The target was a pyridoxamine 5'-phosphate oxidase family protein from Polaribacter: MKKDLKEITREIMKEAKACALITMDSLGIAHARAMDPFLPEKDFTVWMATNPKSLKVQQLKNNKKVTLYYFDKESVSYVSLQGVVSIVNGAAAKEKYWKTAWKNFYKNRTTEYLLIKFTPKKANIVSERYQILGDSITWETAQLNF

The starting design was a 79-residue minibinder: MTDKERAKELLEKLESNPELKEEAEKAVVEIVKNSGSISEKQLIDLRDSVRYAALDAGVPKKPSAKELVEFVLDLFEQQ

Structure prediction before any mutation:
């Protein structure tokens, strides 16, 4: 069993593969949708792409505070990360953070493709596989601060 | 014949004979297995990324046999 919480958290995120991005609208209502993220970087920065015309991008322009949520059914594990998103449209970043799988979703990479850079502030982790368990009385989960 | 040329030939066959989709999918997996330059993990990750990007787009799908062959050709071209 791995003992380093950061290493375990990275493994859970890798095993989950997809994540939910949770954004807030102007009425304070949370919206969630599946995303296809890159693997977390060493500092847990997470890059994602989406359509610049989507509602989530409008919401992020108004409120950059988000949650990323990773759930892995096989390991019965989750990671909930809170942090902020910045919208990135620079050519160099868009060249670097590209997946071949996306070519039929973003046909014009200048006008139909936008990067979202997530910077974490904190994460909560629970895992059956890795035996990361919450407090038995309060159910407070294990936590990382960035 | 190179692995890129095999993948290209397979795409051409599939475009002319769409009924061969199952055979083409098996054949491109075999090309990847024998290539030494593209891993099976890369192919799995590519398939998963198509599915997850499709969810964001609201059009759930898995890659077709033709798309899979095209992606493998693209991966060889990146070598």
């Amino acid at each position: 069993m791995k003992k380093d919480l950061k290493e375990i958290t990275r493994e859970i995120m890798k095993e989950a593969k997809a994540c939910a991005l949770i954004t807030m609208d102007s009425l304070g209502i949370a919206h969630a949708r599946a995303m296809d993220p890159f693997l977390p970087e060493k500092d847990f920065t997470v890059w994602m792409a989406t359509n610049p015309k989507s509602l989530k991008v409008q919401q992020l322009k108004n409120n950059k505070k988000v949650t990323l949520y990773y759930f892995d059914k096989e390991s019965v594990s989750y990671v909930s990360l809170q942090g902020v998103v910045s919208i990135v449209n620079g050519a160099a970043a868009k060249e670097k953070y590209w997946k071949t799988a996306w070519k039929n979703f973003y046909k014009n990479r200048t006008t139909e493709y936008l990067l979202i850079k997530f910077t974490p502030k904190k994460a909560n982790i629970v895992s059956e596989r890795y035996q990361i368990l919450g407090d038995s009385i309060t159910w407070e989960t294990a936590q990382l601060n960035f | 014949m190179t692995d890129k040329e095999r993948a290209k030939e397979l795409l051409e066959k599939l475009e002319s004979n769409p009924e061969l989709k199952e055979e083409a999918e098996k054949a491109v997996v075999e090309i990847v297995k024998n290539s030494g330059s593209i891993s099976e993990k890369q192919l799995i990750d590519l398939r998963d990324s198509v599915r997850y990007a499709a969810l964001d787009a609201g059009v759930p799908k898995k890659p077709s046999a033709k798309e899979l062959v095209e992606f493998v050709l693209d991966l060889f071209e990146q070598q």

All structures and outcomes described here came from computation, and none was measured in an experiment.

The site combined a helical stretch of the target, T100 to F105, with strand residues such as A34 and T50 and the charged residues K17, D36, K56 and K99. The binder's third helix lay across this surface, while its fourth helix met the target around T100, K103 and N104.

The first mutant, S49K with D56E, was predicted to bind far worse than the start. Binder S49 had hydrogen-bonded to target D36 and K99, while binder D56 had a hydrogen bond to target T50 and a salt bridge to target K56. The longer replacements may not have fitted, but the mutant could not be placed reliably enough to tell.

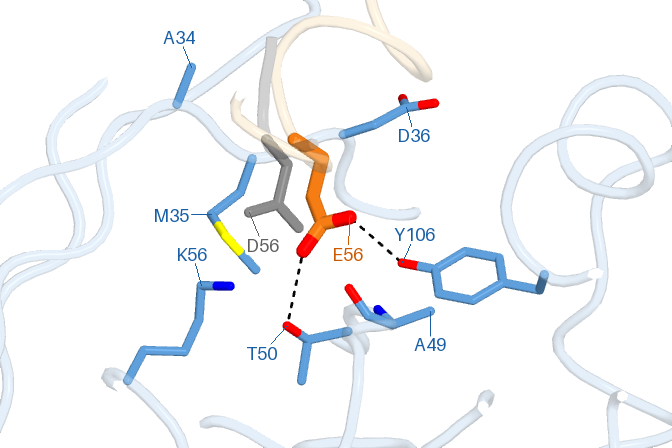
D56E is shown near target T50 and K56, with the old side chain gray, the new one orange and target residues blue. Only one of the repeated predictions is pictured each time, with dashes for its possible hydrogen bonds; a bond that most other predictions lack is treated as absent in the text.

With L46F and D74Y, computed binding went up. Binder L46 had only grazed target T100 and A101, whereas the phenylalanine rested against both. Binder Y74 kept the contact with target T100 but gave up the salt bridge to target K103, which paired with binder E70 instead. Added aromatic packing may have outweighed contacts lost by binder F71 and Q78. This mutant became the working design.

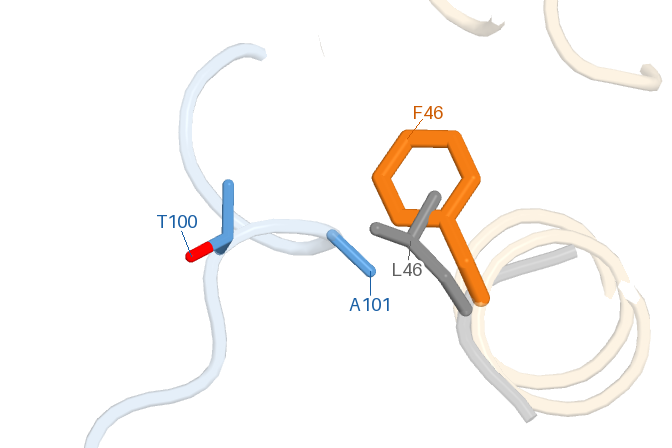
L46F is shown beside target T100 and A101.

Pairing D56N with E70T reduced predicted binding. The asparagine touched target M35 and hydrogen-bonded to target K56 and the A49 backbone, while the threonine found no lasting partner. Each edit removed a salt bridge to a target lysine, so lost charge pairing was a plausible cause.

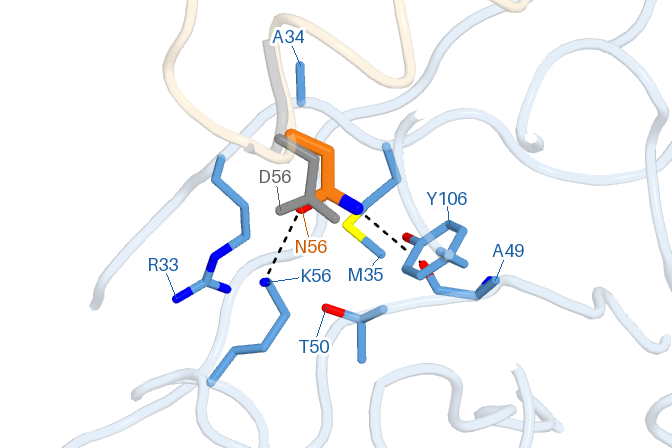
D56N is shown among target M35, A49, T50 and K56.

The mutant carrying F46R and K61M was predicted to bind much worse. The arginine hydrogen-bonded to target T100 but brought a positive charge near target K103, and binder F71 and Y74 both lost their packing against that threonine. Methionine in the binder's loop lay against target F105 as the lysine had. The arginine was therefore the likelier cause, though it was not tested alone.

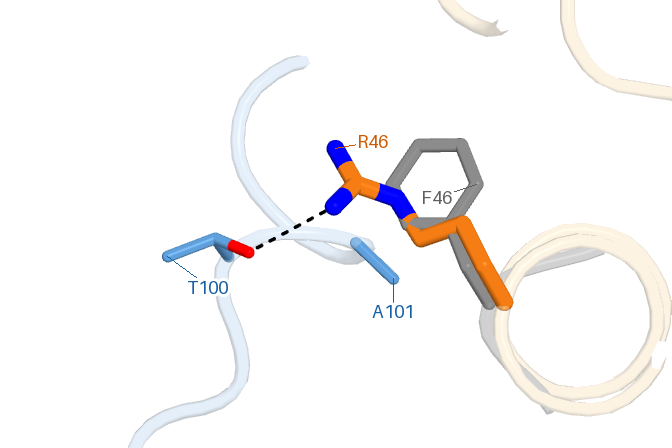
F46R is shown with target T100 and A101.

Computed binding fell sharply with S49Y and E70Q. These edits replaced the serine that bonded to target D36 and K99 with a bulky ring and neutralized the partner of target K103. No trustworthy arrangement of the complex emerged, so the new contacts were unknown.

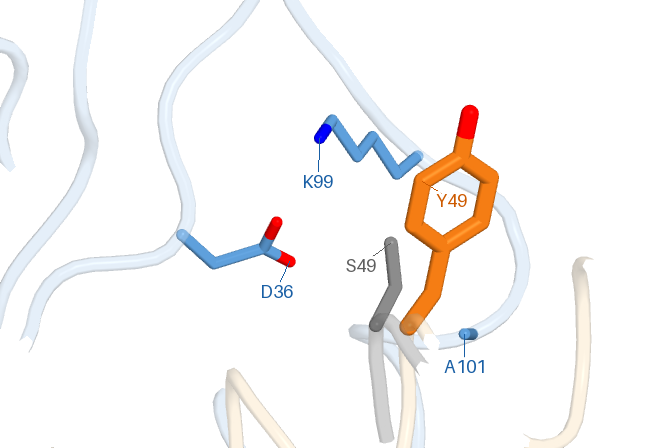
S49Y is shown near target D36, K99 and A101.

D45E and K61R together improved predicted binding. Binder D45 had only brushed target K17, and the glutamate held no steady contact. The arginine leaned on target F105, as the lysine had before it. Binder K41 also came near target K14, a pairing of like charges, so the contacts did not explain the gain. Both edits joined the working design.

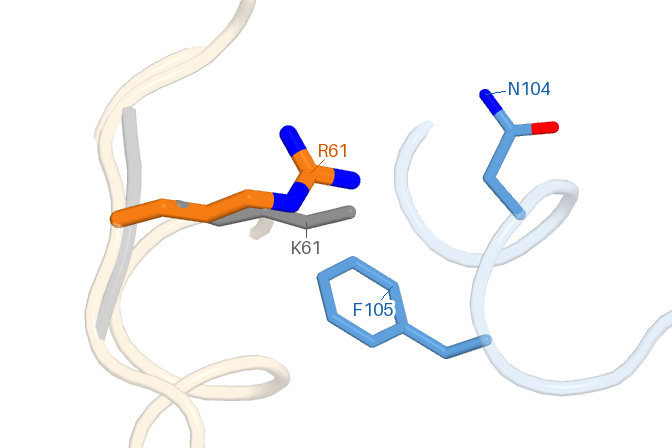
K61R is shown beside target N104 and F105.

With F46M and A53G, computed binding went down. Methionine preserved the contact with target A101, but glycine lacked the methyl group that had rested on target F105. Glycine also tends to destabilize helices, although the loss of the binder's aromatic ring could have contributed too.

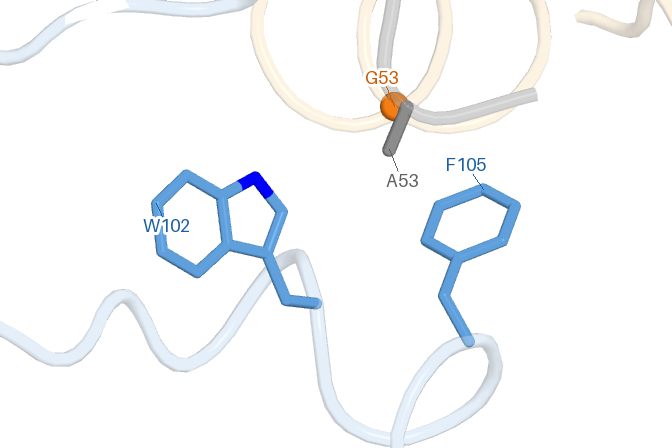
A53G is shown with target W102 and F105.

Combining D48S and D56Y greatly reduced predicted binding. The two aspartates had formed salt bridges with target K17 and K56, respectively, which neither replacement could supply. The mutant's position on the target was too uncertain to interpret further.

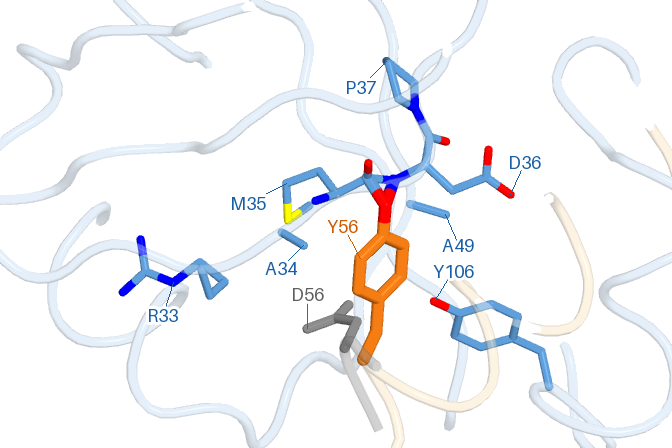
D56Y is shown among target A34, M35, A49 and Y106.

E67L, on its own, was predicted to bind far worse. The glutamate on the binder's fourth helix had hydrogen-bonded to target N104, whereas leucine scarcely reached target K103 and N104. A leucine side chain cannot form hydrogen bonds, which suggested that this spot needed a polar partner.

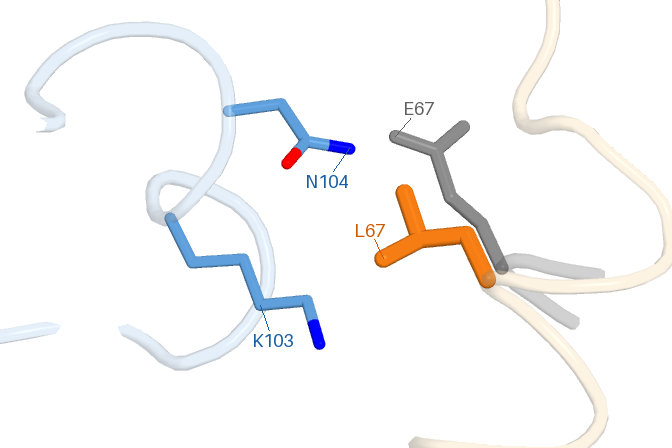
E67L is shown next to target K103 and N104.

The single edit S49A lowered computed binding. In the working design the serine hydrogen-bonded to target D36, while alanine made only glancing contacts there. Because the two side chains differ by just a hydroxyl group, the result pointed to that group's value beyond small size alone.

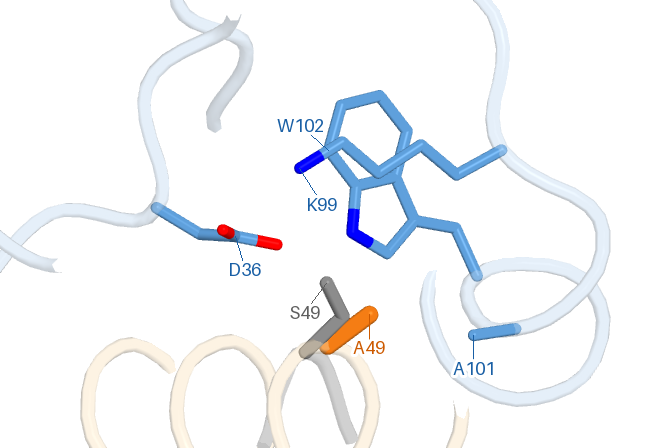
S49A is shown among target D36, K99, A101 and W102.

Predicted binding was reduced for L55A with F71K. Shortening the leucine removed its contact with target A34, and the lysine traded aromatic packing on target T100 for a hydrogen bond. Binder Y52 also came away from target K17. The new bond apparently did not repay the lost packing, though neither edit's share could be separated.

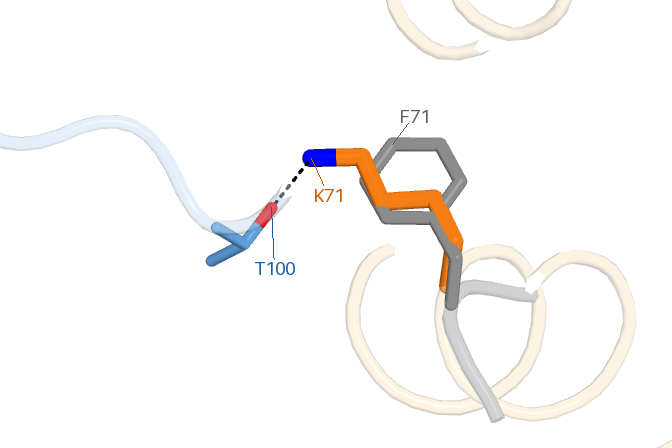
F71K is shown beside target T100.

A53Q and A54I sent computed binding steeply down. Both alanines had sat against the ring of target F105, and the mutant had no dependable modelled placement. The third helix probably approached the target too closely here to accommodate one or both larger side chains.

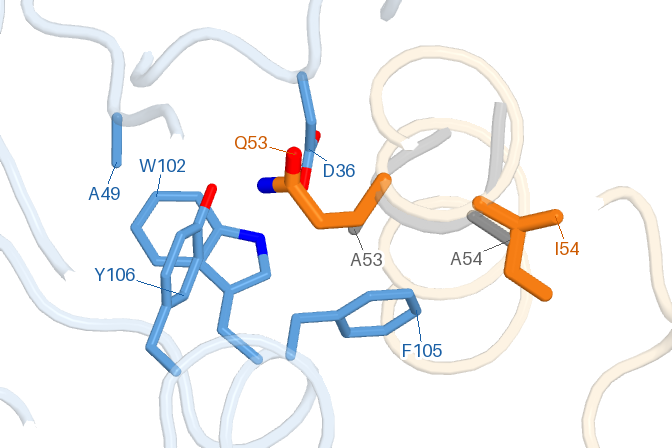
A53Q and A54I are shown near target W102, F105 and Y106.

The mutant with F46V and Y74E was predicted to bind worse. Valine hardly reached target A101, where phenylalanine had packed. The glutamate kept contact with target T100 and added a salt bridge to target K103, and binder F71 gained packing on target A101 and K103, but these gains were evidently not enough.

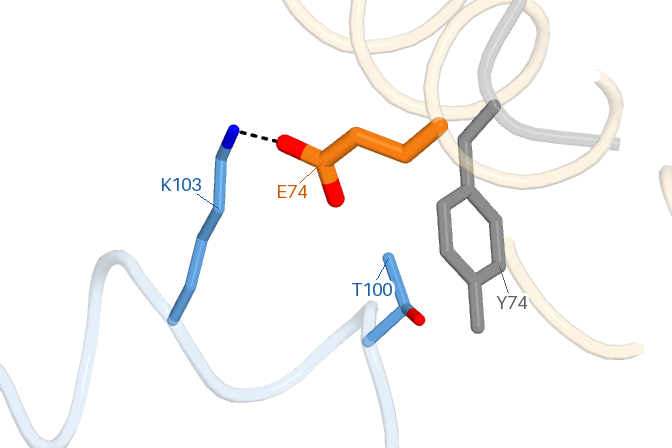
Y74E is shown with target T100 and K103.

Y74E alone left predicted binding essentially unchanged. The tyrosine's packing on target T100 gave way to a salt bridge with target K103, while binder F46 picked up contact with the threonine. Set beside the previous mutant, this implicated F46V in that loss, probably because valine was too short. The working design kept Y74.

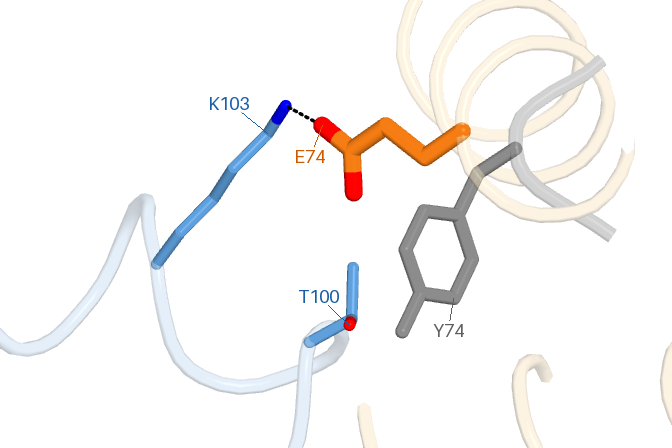
Y74E, as a single edit, is shown beside target T100 and K103.

F46I with S49E was predicted to bind much worse. Isoleucine lost the contact with target A101, and glutamate lay against target K99 in place of the serine's hydrogen bond to target D36. Farther along the helix, binder D56 lost its bonds to target T50 and K56 and touched target M35 instead. A longer, acidic side chain near target D36 may have shifted the helix.

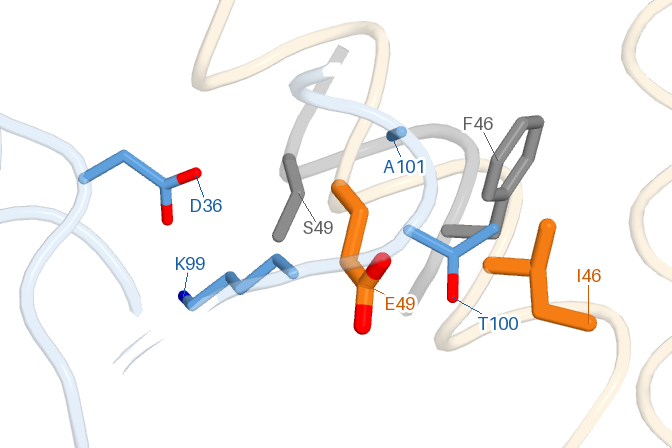
S49E and F46I are shown near target D36, K99, T100 and A101.

D56N together with F71A caused a large drop in computed binding. This time the asparagine only skimmed its neighbors, without the aspartate's bonds to target T50 and K56, and the alanine lost the ring's contact with target T100. Both binder helices had given up a contact, which may explain the size of the drop.

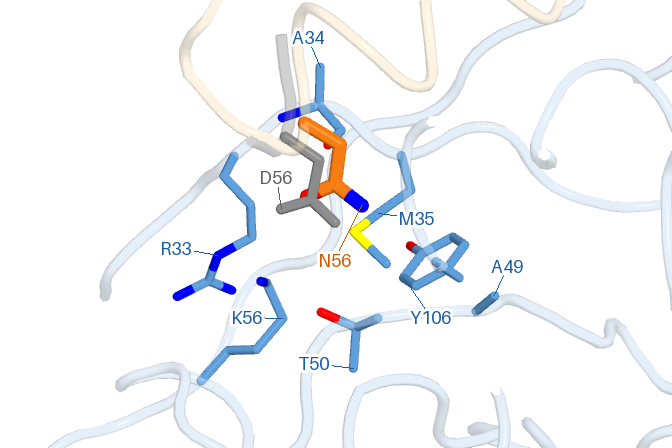
D56N is shown among target A34, T50, K56 and Y106.

With A57T alone, predicted binding improved. Binder A57 had made only marginal contact with target F105 in the working design, and threonine settled against the ring. The slightly larger side chain seemed to fill a small gap, and the edit was kept.

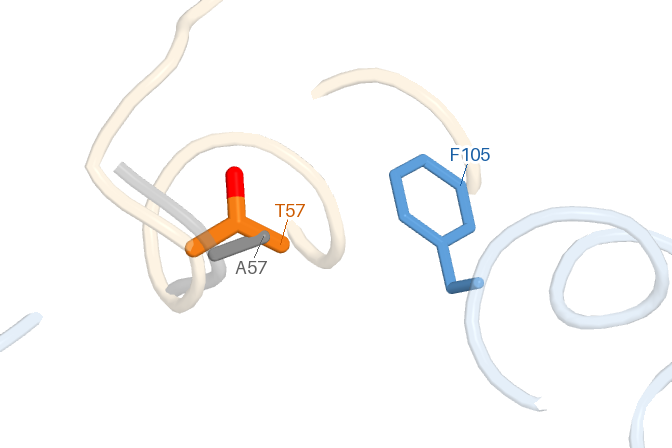
A57T is shown beside target F105.

The best design overall carried D45E, L46F, A57T, K61R and D74Y, and was predicted to bind far better than the start, with a confidently modelled interface. Its sequence was: MTDKERAKELLEKLESNPELKEEAEKAVVEIVKNSGSISEKQLIEFRDSVRYAALDTGVPRKPSAKELVEFVLYLFEQQ

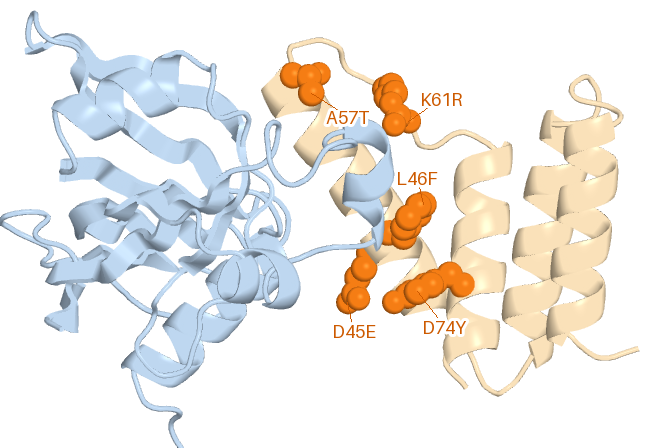
The final complex is shown with the target pale blue, the binder pale orange and the side chains that differ from the start as orange spheres.

Taken together, the predictions favored a binder that fitted closely around target F105, using V50, A53, A54, T57 and R61. Threonine was preferred to alanine at binder position 57, whereas mutants that shrank position 53 or enlarged 53 and 54 together fared worse. Phenylalanine appeared best at binder position 46, against target A101. Binder Y52, L55 and F71 supplied further packing, though none was tested alone, and position 74 accepted either tyrosine or glutamate.

Around this packing, the predictions favored matched polar partners: a small hydroxyl side chain at binder position 49 for target D36 and K99, and glutamate at 67 for target N104. On the weaker evidence of paired edits, they also favored aspartate at binder position 56 for target T50 and K56, and acids at 48 and 70 for target K17 and K103. The binder changes they argued against were bulk or charge at 49, a positive charge at 46, a hydrophobic residue at 67, and removal of the acids facing the target's lysines.